# Reading a minibinder's interface with a DUF4440 protein

A tryptophan on one of the target's strands marks this binding site, with a short helix and several loops around it. The target is a DUF4440 domain-containing protein from Pseudomonas, and its partner is a helical minibinder of 92 residues. All structures and outcomes here are computed predictions, and none comes from an experiment.

Target sequence: MELEQLLFGLEEELLEGATRSDAVRLSQLLADDFVEFGASGNVWGCKDEVIAGLQEEVFSVRRMSGFAVKVLGEGVALVTYRCHREGVGDSLRSSVWREEKGRWRMVFHQGTPAAVV

Starting binder: MSLETSIKLEIIADKAMFIRYLRSLVRKAIAEGKVDKENKEAFAKIEELIEEIREGQKKVYKTAVEEDIELLDAKLERVLKLLRELLKRIKQ

Co-folded model of the target and the binder:
């Protein structure tokens, strides 16, 4: 399986409501040192509490476009895409993924609000 | 929907998620026995405000009425402040 197809599938999975409410699956997909910079300027620095917070989110359907992968080095990739959230709007997203013992995990995520296109 | 409104809704969604993140930090501290009765009672009131925010989010995601968005943002900022203050007290 090509890395781009693999990471696309993982990113798609993370956008699904079922996954976002599944603490076990989220723990498998996020690195232990996962950090997120939120669009409101807050830092999310505790993986288990990020996962717990997602369990109670007010979910809205998300769609990706413009998906791209840049390989930054052995076992390290940058993913970028545009995310459209129904009822909310668009954002540009970036994620850094790291391969850990044959499993890819997200190390970093950031969203920037963007014009709806 | 205007660009300005869409940006506000993205920021509101992020703040609401961050509120839930902070809430889970408090819940963890309670489970670990680190929170006294007074702070548990303060947290219970904060939890009620978070439910109001949940209903407000559902409304603004459907209607995008500017006045409702501004009211919701003000409630979010109030709850963020309360949670940050509570977490500081728990650390002491």
């Amino acid at each position: 399986m090509e890395l781009e197809q693999l990471l696309f599938g993982l990113e798609e999975e993370l956008l699904e409501g079922a996954t976002r409410s599944d603490a076990v699956r989220l723990s498998q997909l996020l690195a232990d040192d996962f950090v997120e910079f939120g669009a409101s300027g807050n830092v999310w620095g505790c993986k288990d509490e990020v996962i717990a917070g997602l369990q109670e989110e007010v979910f809205s359907v998300r769609r990706m476009s413009g998906f791209a992968v840049k390989v930054l080095g052995e076992g390290v990739a940058l993913v970028t895409y545009r995310c459209h959230r129904e009822g909310v709007g668009d954002s540009l997203r970036s994620s850094v993924w790291r391969e850990e013992k044959g499993r890819w995990r997200m190390v970093f995520h950031q969203g920037t609000p963007a014009a709806v296109v | 929907m205007s660009l300005e409104t869409s940006i506000k809704l993205e920021i509101i969604a992020d703040k609401a998620m961050f509120i839930r993140y902070l809430r889970s930090l408090v819940r963890k501290a309670i489970a670990e026995g680190k929170v006294d009765k007074e702070n548990k009672e303060a947290f219970a009131k904060i939890e009620e405000l978070i439910e109001e925010i949940r209903e407000g989010q559902k409304k603004v995601y459907k209607t995008a009425v500017e006045e409702d968005i501004e009211l919701l943002d003000a409630k979010l900022e109030r709850v963020l402040k309360l949670l940050r203050e509570l977490l500081k007290r728990i650390k002491q």

The tryptophan is the target's W44. The binder's helix 1 runs across it, while helix 2 meets the target around V58. Each candidate makes a substitution in the template, meaning the best design so far, and is compared with it.

## Helix 1 along the site

We begin with E10P. The binder's E10 forms a salt bridge with target R93 and rests against P113. What E10P does, basically, is reduce predicted binding by a wide margin. No reliable bound arrangement emerges. Proline removes the charge and cannot donate a helical backbone hydrogen bond, so either the lost bridge or a distorted helix could be responsible.

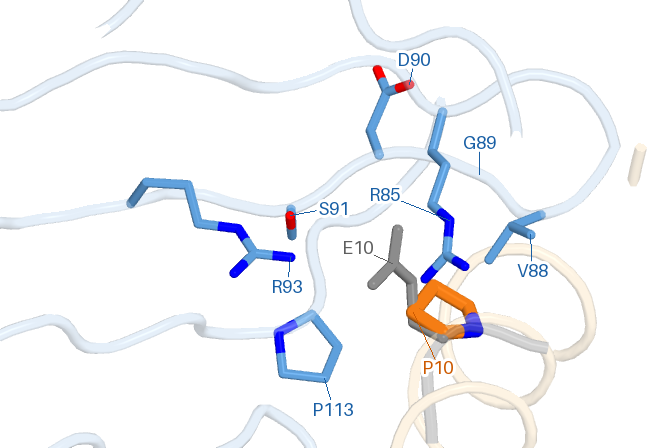
E10P near target R93 and P113, with the old side chain in gray, the new one in orange and target residues in blue. Here and below, any dashes link polar atoms that lie close in one sampled model; only those that persist from model to model count as bonds in the text.

Next is D14M. Binder D14 lies against target G38, A39 and S40, hydrogen bonding to the A39 and S40 backbone and the S40 side chain, although the like-charged E36 is close. This candidate is predicted to bind much more loosely, and its placement is uncertain. Methionine cannot reproduce those hydrogen bonds, which probably matter more than any repulsion from E36.

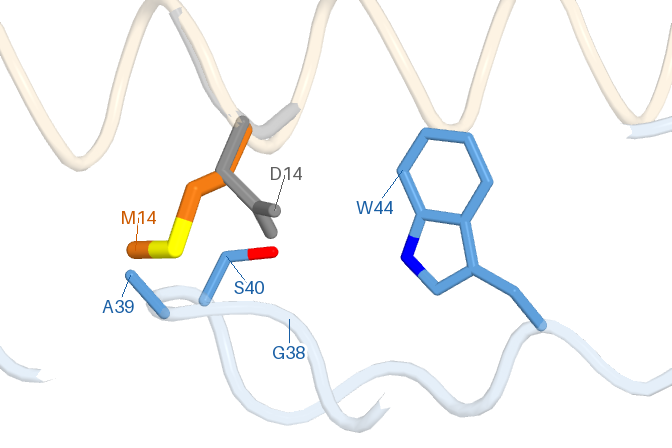
D14M laid onto the template's pose, beside target G38, A39, S40 and W44.

R23T replaces a binder arginine that pairs with target E56. The thing to know here is that the modelled interaction stays about as strong. Threonine makes no lasting contact; elsewhere, binder D14 gains a hydrogen bond to W44 and binder Y21 loses its hold on that ring. The salt bridge seems dispensable, perhaps because binder R27 also pairs with E56. The template keeps R23.

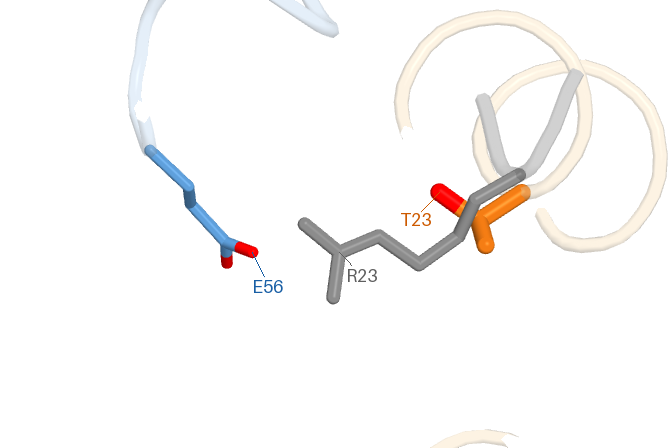
R23T and target E56.

D14F puts an aromatic ring in place of the binder aspartate bonded to target A39 and S40. Its effect is a large drop in predicted binding, with no dependable pose. The ring offers no hydrogen-bonding groups and may also be too bulky for this turn in the target's chain.

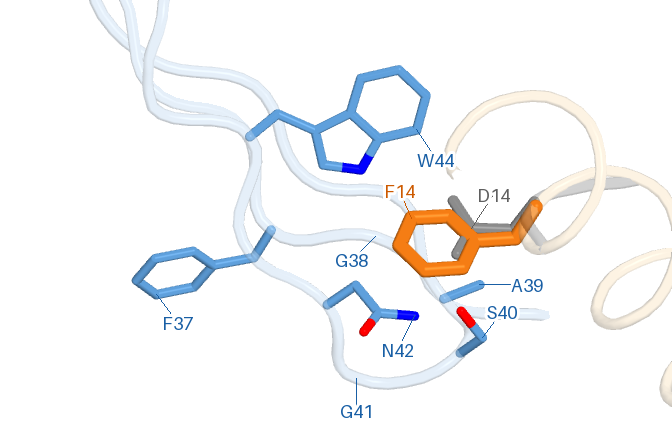
D14F superimposed on the template's pose, with target F37 through N42 and W44.

S6L changes a binder serine that only grazes target V88, G89, D90, A114 and V116. The candidate is expected to bind more loosely. Leucine settles against V88, G89 and P113, and new salt bridges appear elsewhere, but binder L9 loses V88 and binder Y21 loses its bond to the target's C46 backbone. Filling this space may nudge the helix out of position.

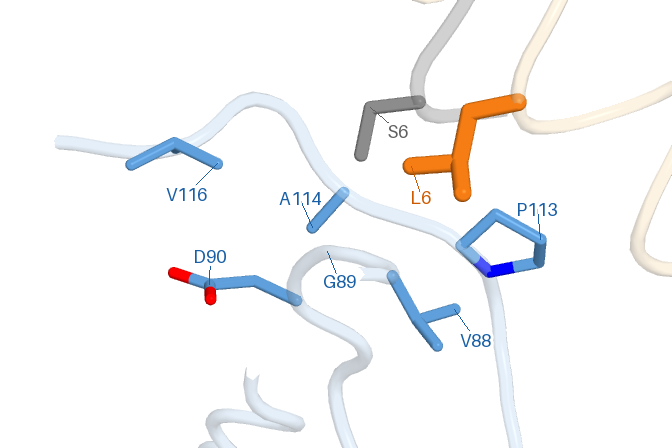
S6L among target V88, G89, D90, P113, A114 and V116.

## Helix 2 and the V58 loop

Y61W enlarges a binder ring that sits against target V58 and V88. The point to note is that it weakens the modelled interaction. Tryptophan keeps both partners, but binder R54 and Q57 come away from V58, and R54 loses its bond to the target's E56 backbone. The larger ring plausibly holds the rest of helix 2 off the loop.

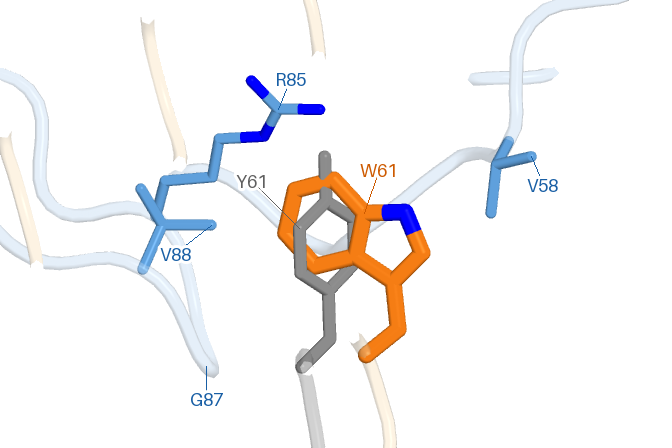
Y61W with target V58, R85, G87 and V88.

Q57K adds a positive charge where the binder's glutamine leans on target V58. What it does is cut predicted binding sharply. Lysine leaves V58 for a salt bridge with target E56, while along helix 1 the contacts shift, with binder E10 losing P113. An attractive charge pair apparently fails to compensate for the packing given up.

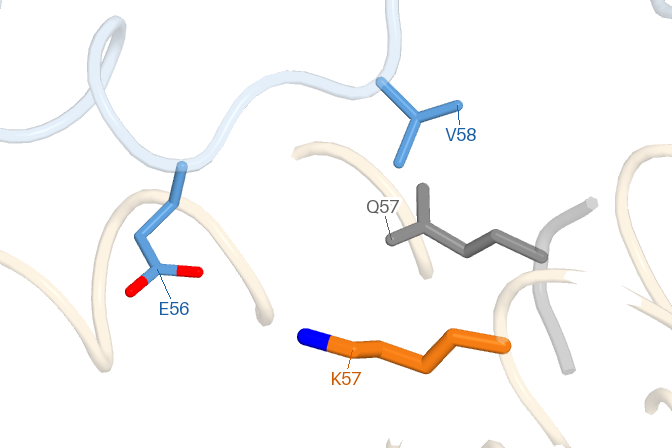
Q57K beside target E56 and V58.

Q57S shortens the same binder side chain that touches target V58. This candidate, too, is predicted to bind far more loosely. Serine has no stable partner, and binder L9 and M17 lose target V88 and E57, respectively. Lysine and serine both give up V58, suggesting that this contact helps seat the binder.

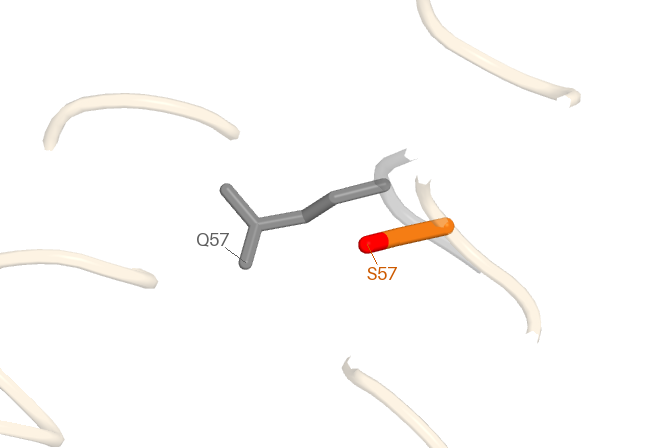
Q57S with the old binder laid onto the new pose and no target residue close enough to draw.

## Helix 1 beside V88 and S40

L9Q makes a polar residue of the binder leucine that rests on target V88. The thing to know is that the computed interaction is essentially unchanged. Glutamine still covers V88 and adds a hydrogen bond to the G87 backbone. Its methylene groups seem able to stand in for leucine, but with no clear gain the template retains L9.

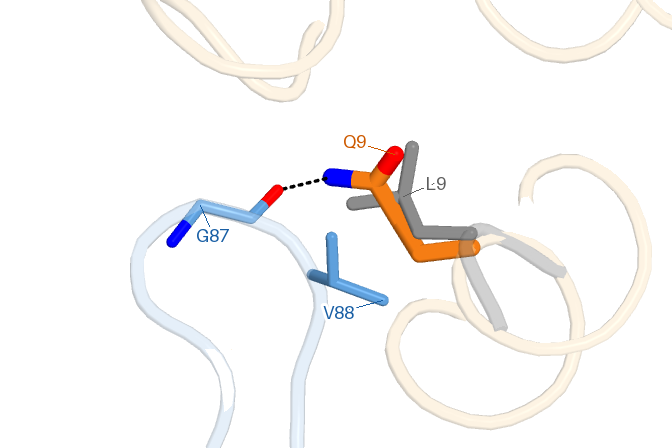
L9Q next to target G87 and V88.

D14T tries a small polar residue where the binder's aspartate bonds to target A39 and S40. Basically, it reduces predicted binding greatly, and no trustworthy pose is found. Polarity alone appears insufficient: threonine's hydroxyl lacks the charge and reach of a carboxylate, which can accept hydrogen bonds through both oxygens.

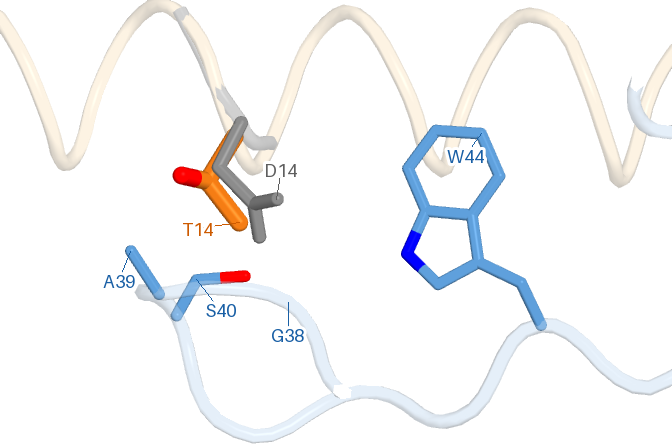
D14T placed on the template's pose, near target G38, A39, S40 and W44.

D14G removes the binder side chain facing target G38 through S40 altogether. The predicted hold on the target is far looser, again without a settled pose. Glycine can destabilize a helix, but it cannot crowd the site. Since large, small and polar replacements all fare alike, the likeliest common cause is the missing carboxylate.

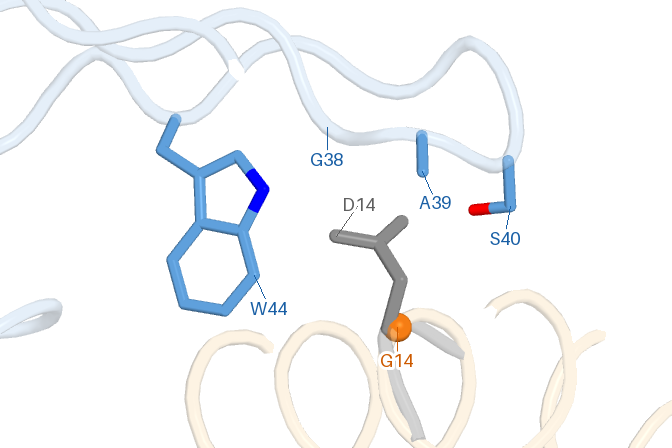
D14G overlaid on the template's pose, with target G38, A39, S40 and W44.

L9F brings a ring to the binder position that contacts target V88. What matters here is that the modelled interaction weakens. Phenylalanine only skims G87 and V88, and farther along, binder Y21 and S24 lose target V50 and E49, respectively. Given that glutamine is tolerated, shape probably counts for more than hydrophobicity at this position.

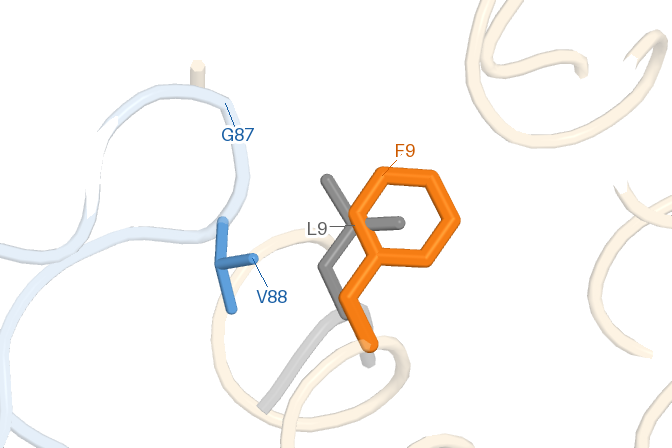
L9F beside target G87 and V88.

S6Q lengthens the binder serine that lightly brushes the target near V88 and A114. Its effect is to lower predicted binding. Glutamine lies against target V116 and hydrogen bonds to its backbone. These contacts do not explain the decline, although tying down a long, flexible side chain may cost more than it returns.

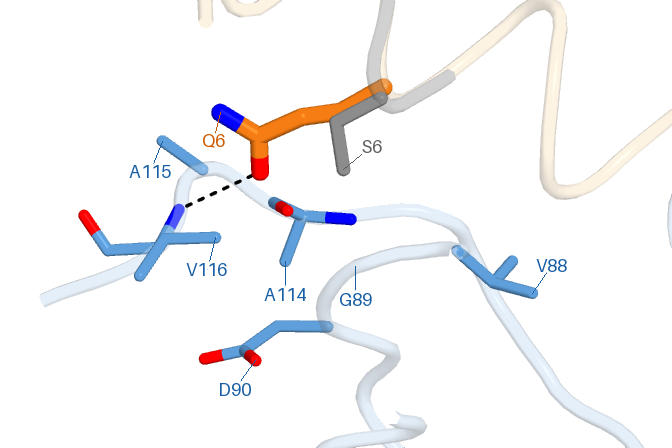
S6Q with target V88 through D90 and A114 through V116.

S6D places a negative charge at that lightly touching binder serine, near target D90. This design is expected to bind more loosely. Aspartate meets target V116, while binder Q57 and Y61 both lose V58. Repulsion from D90 could contribute, but leucine, glutamine and aspartate are all larger than serine, so size is the simpler shared explanation.

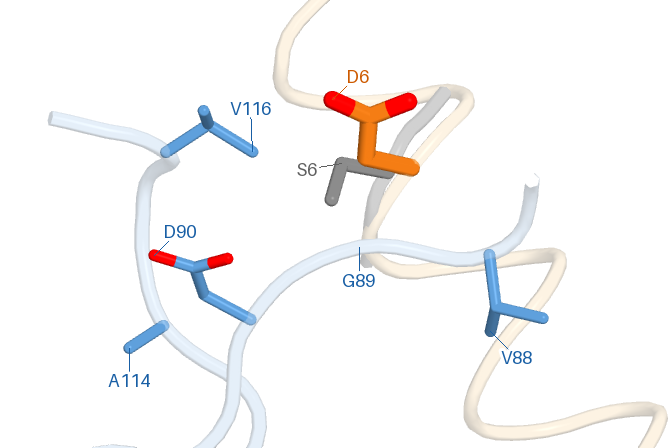
S6D near target V88, G89, D90, A114 and V116.

## Around V58, W44 and P113

Q57E exchanges an amide for a carboxylate on the binder residue touching target V58. The thing to know is that it greatly strengthens the predicted interaction, and this candidate becomes the template. Glutamate keeps V58, and binder L25 now reaches target C46. Its glutamine-like shape probably preserves the packing that lysine and serine lose. The contacts do not explain so large a gain, though the charge might steady nearby binder residues such as R54.

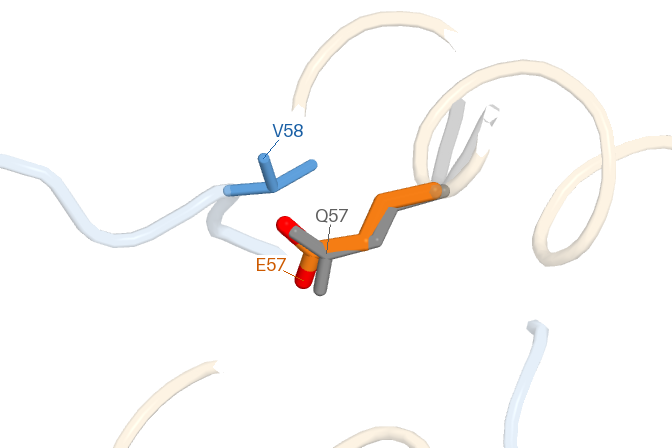
Q57E against target V58.

F18K, made on the Q57E template, replaces a binder ring lying over target N42 and W44. The candidate is predicted to bind more tightly, so both substitutions carry forward. Lysine retains both contacts and adds a hydrogen bond to N42. Elsewhere, binder L3 shifts from A115 to P113 and A114, E10 leaves P113, and D14 is no longer close to target E36. Lysine likely suits this mixed surface by offering a hydrocarbon stem to the tryptophan and a polar tip to the asparagine.

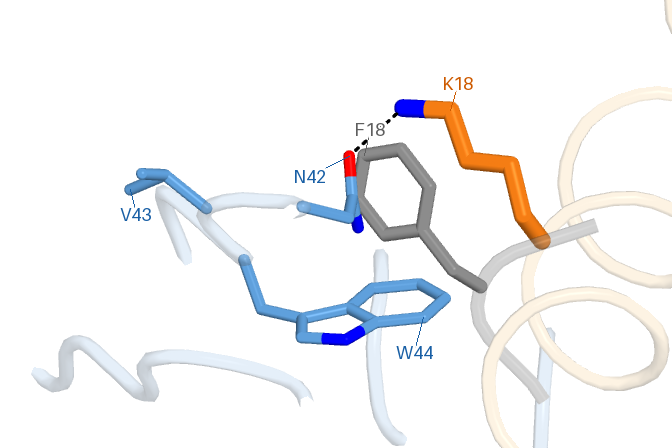
F18K with target N42, V43 and W44.

T63N alters a binder residue in helix 2 that has no persistent contact with the target. What it does, basically, is leave predicted binding as it was. Asparagine also stays clear of the target, as one might expect for a position outside the interface. The template keeps T63.

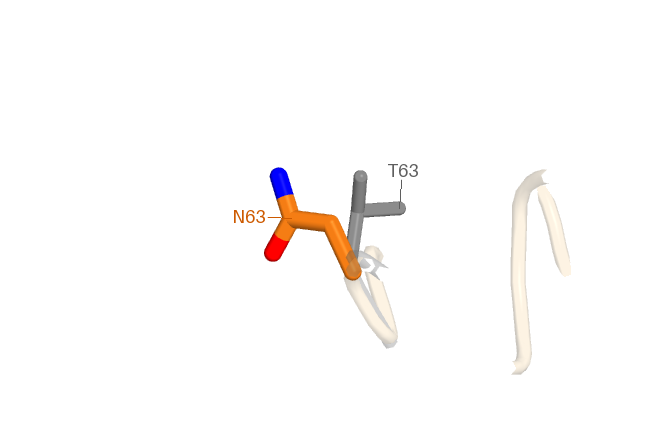
T63N, with no target residue near enough to be shown.

I7T trims the binder isoleucine resting on target P113. This candidate is modelled to bind about as well as the template. Threonine still touches P113, probably because it keeps a branched shape and a methyl group. The substitution is not carried forward.

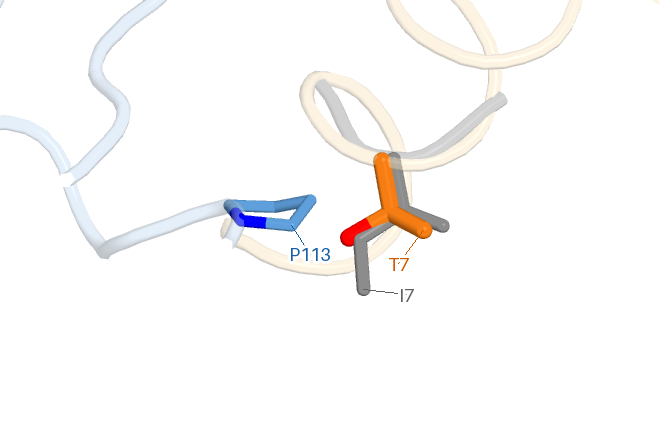
I7T against target P113.

## The interface as a whole

The best design is the starting binder with F18K/Q57E. Its predicted binding is far better than the start's, and its interface is modelled with confidence.

Final binder: MSLETSIKLEIIADKAMKIRYLRSLVRKAIAEGKVDKENKEAFAKIEELIEEIREGEKKVYKTAVEEDIELLDAKLERVLKLLRELLKRIKQ

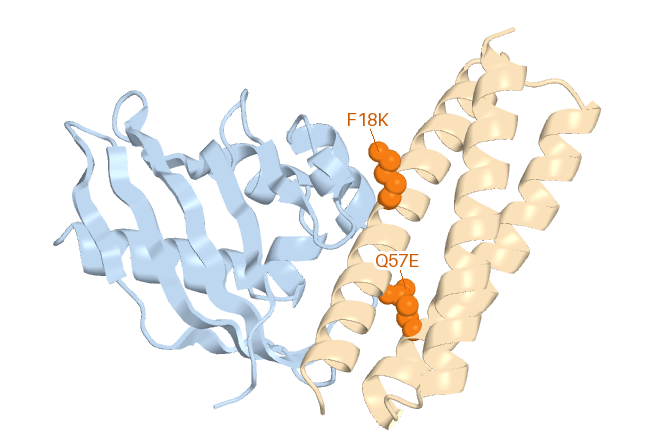
The final complex, with the target in pale blue, the binder in pale orange and the F18K/Q57E side chains as orange spheres.

The predictions favor an aspartate at binder position 14, hydrogen bonded to target A39, S40 and W44. Beside it, they prefer lysine to phenylalanine at 18, across target N42 and W44. Binder E10 is worth keeping opposite target R93, although only proline has been tried there. On helix 2, they favor glutamate at 57 against target V58 and tyrosine at 61 spanning V58 and V88.

Near target V88, the predictions prefer a small serine at binder position 6, which bonds to the V88 backbone in the final model, and leucine or glutamine at 9. Binder positions 7, 23 and 63 each tolerate the polar replacement tried. The changes to avoid are proline at 10, loss of the carboxylate at 14, extra bulk at 6, 9 or 61, and any residue at 57 that abandons target V58, even for a salt bridge.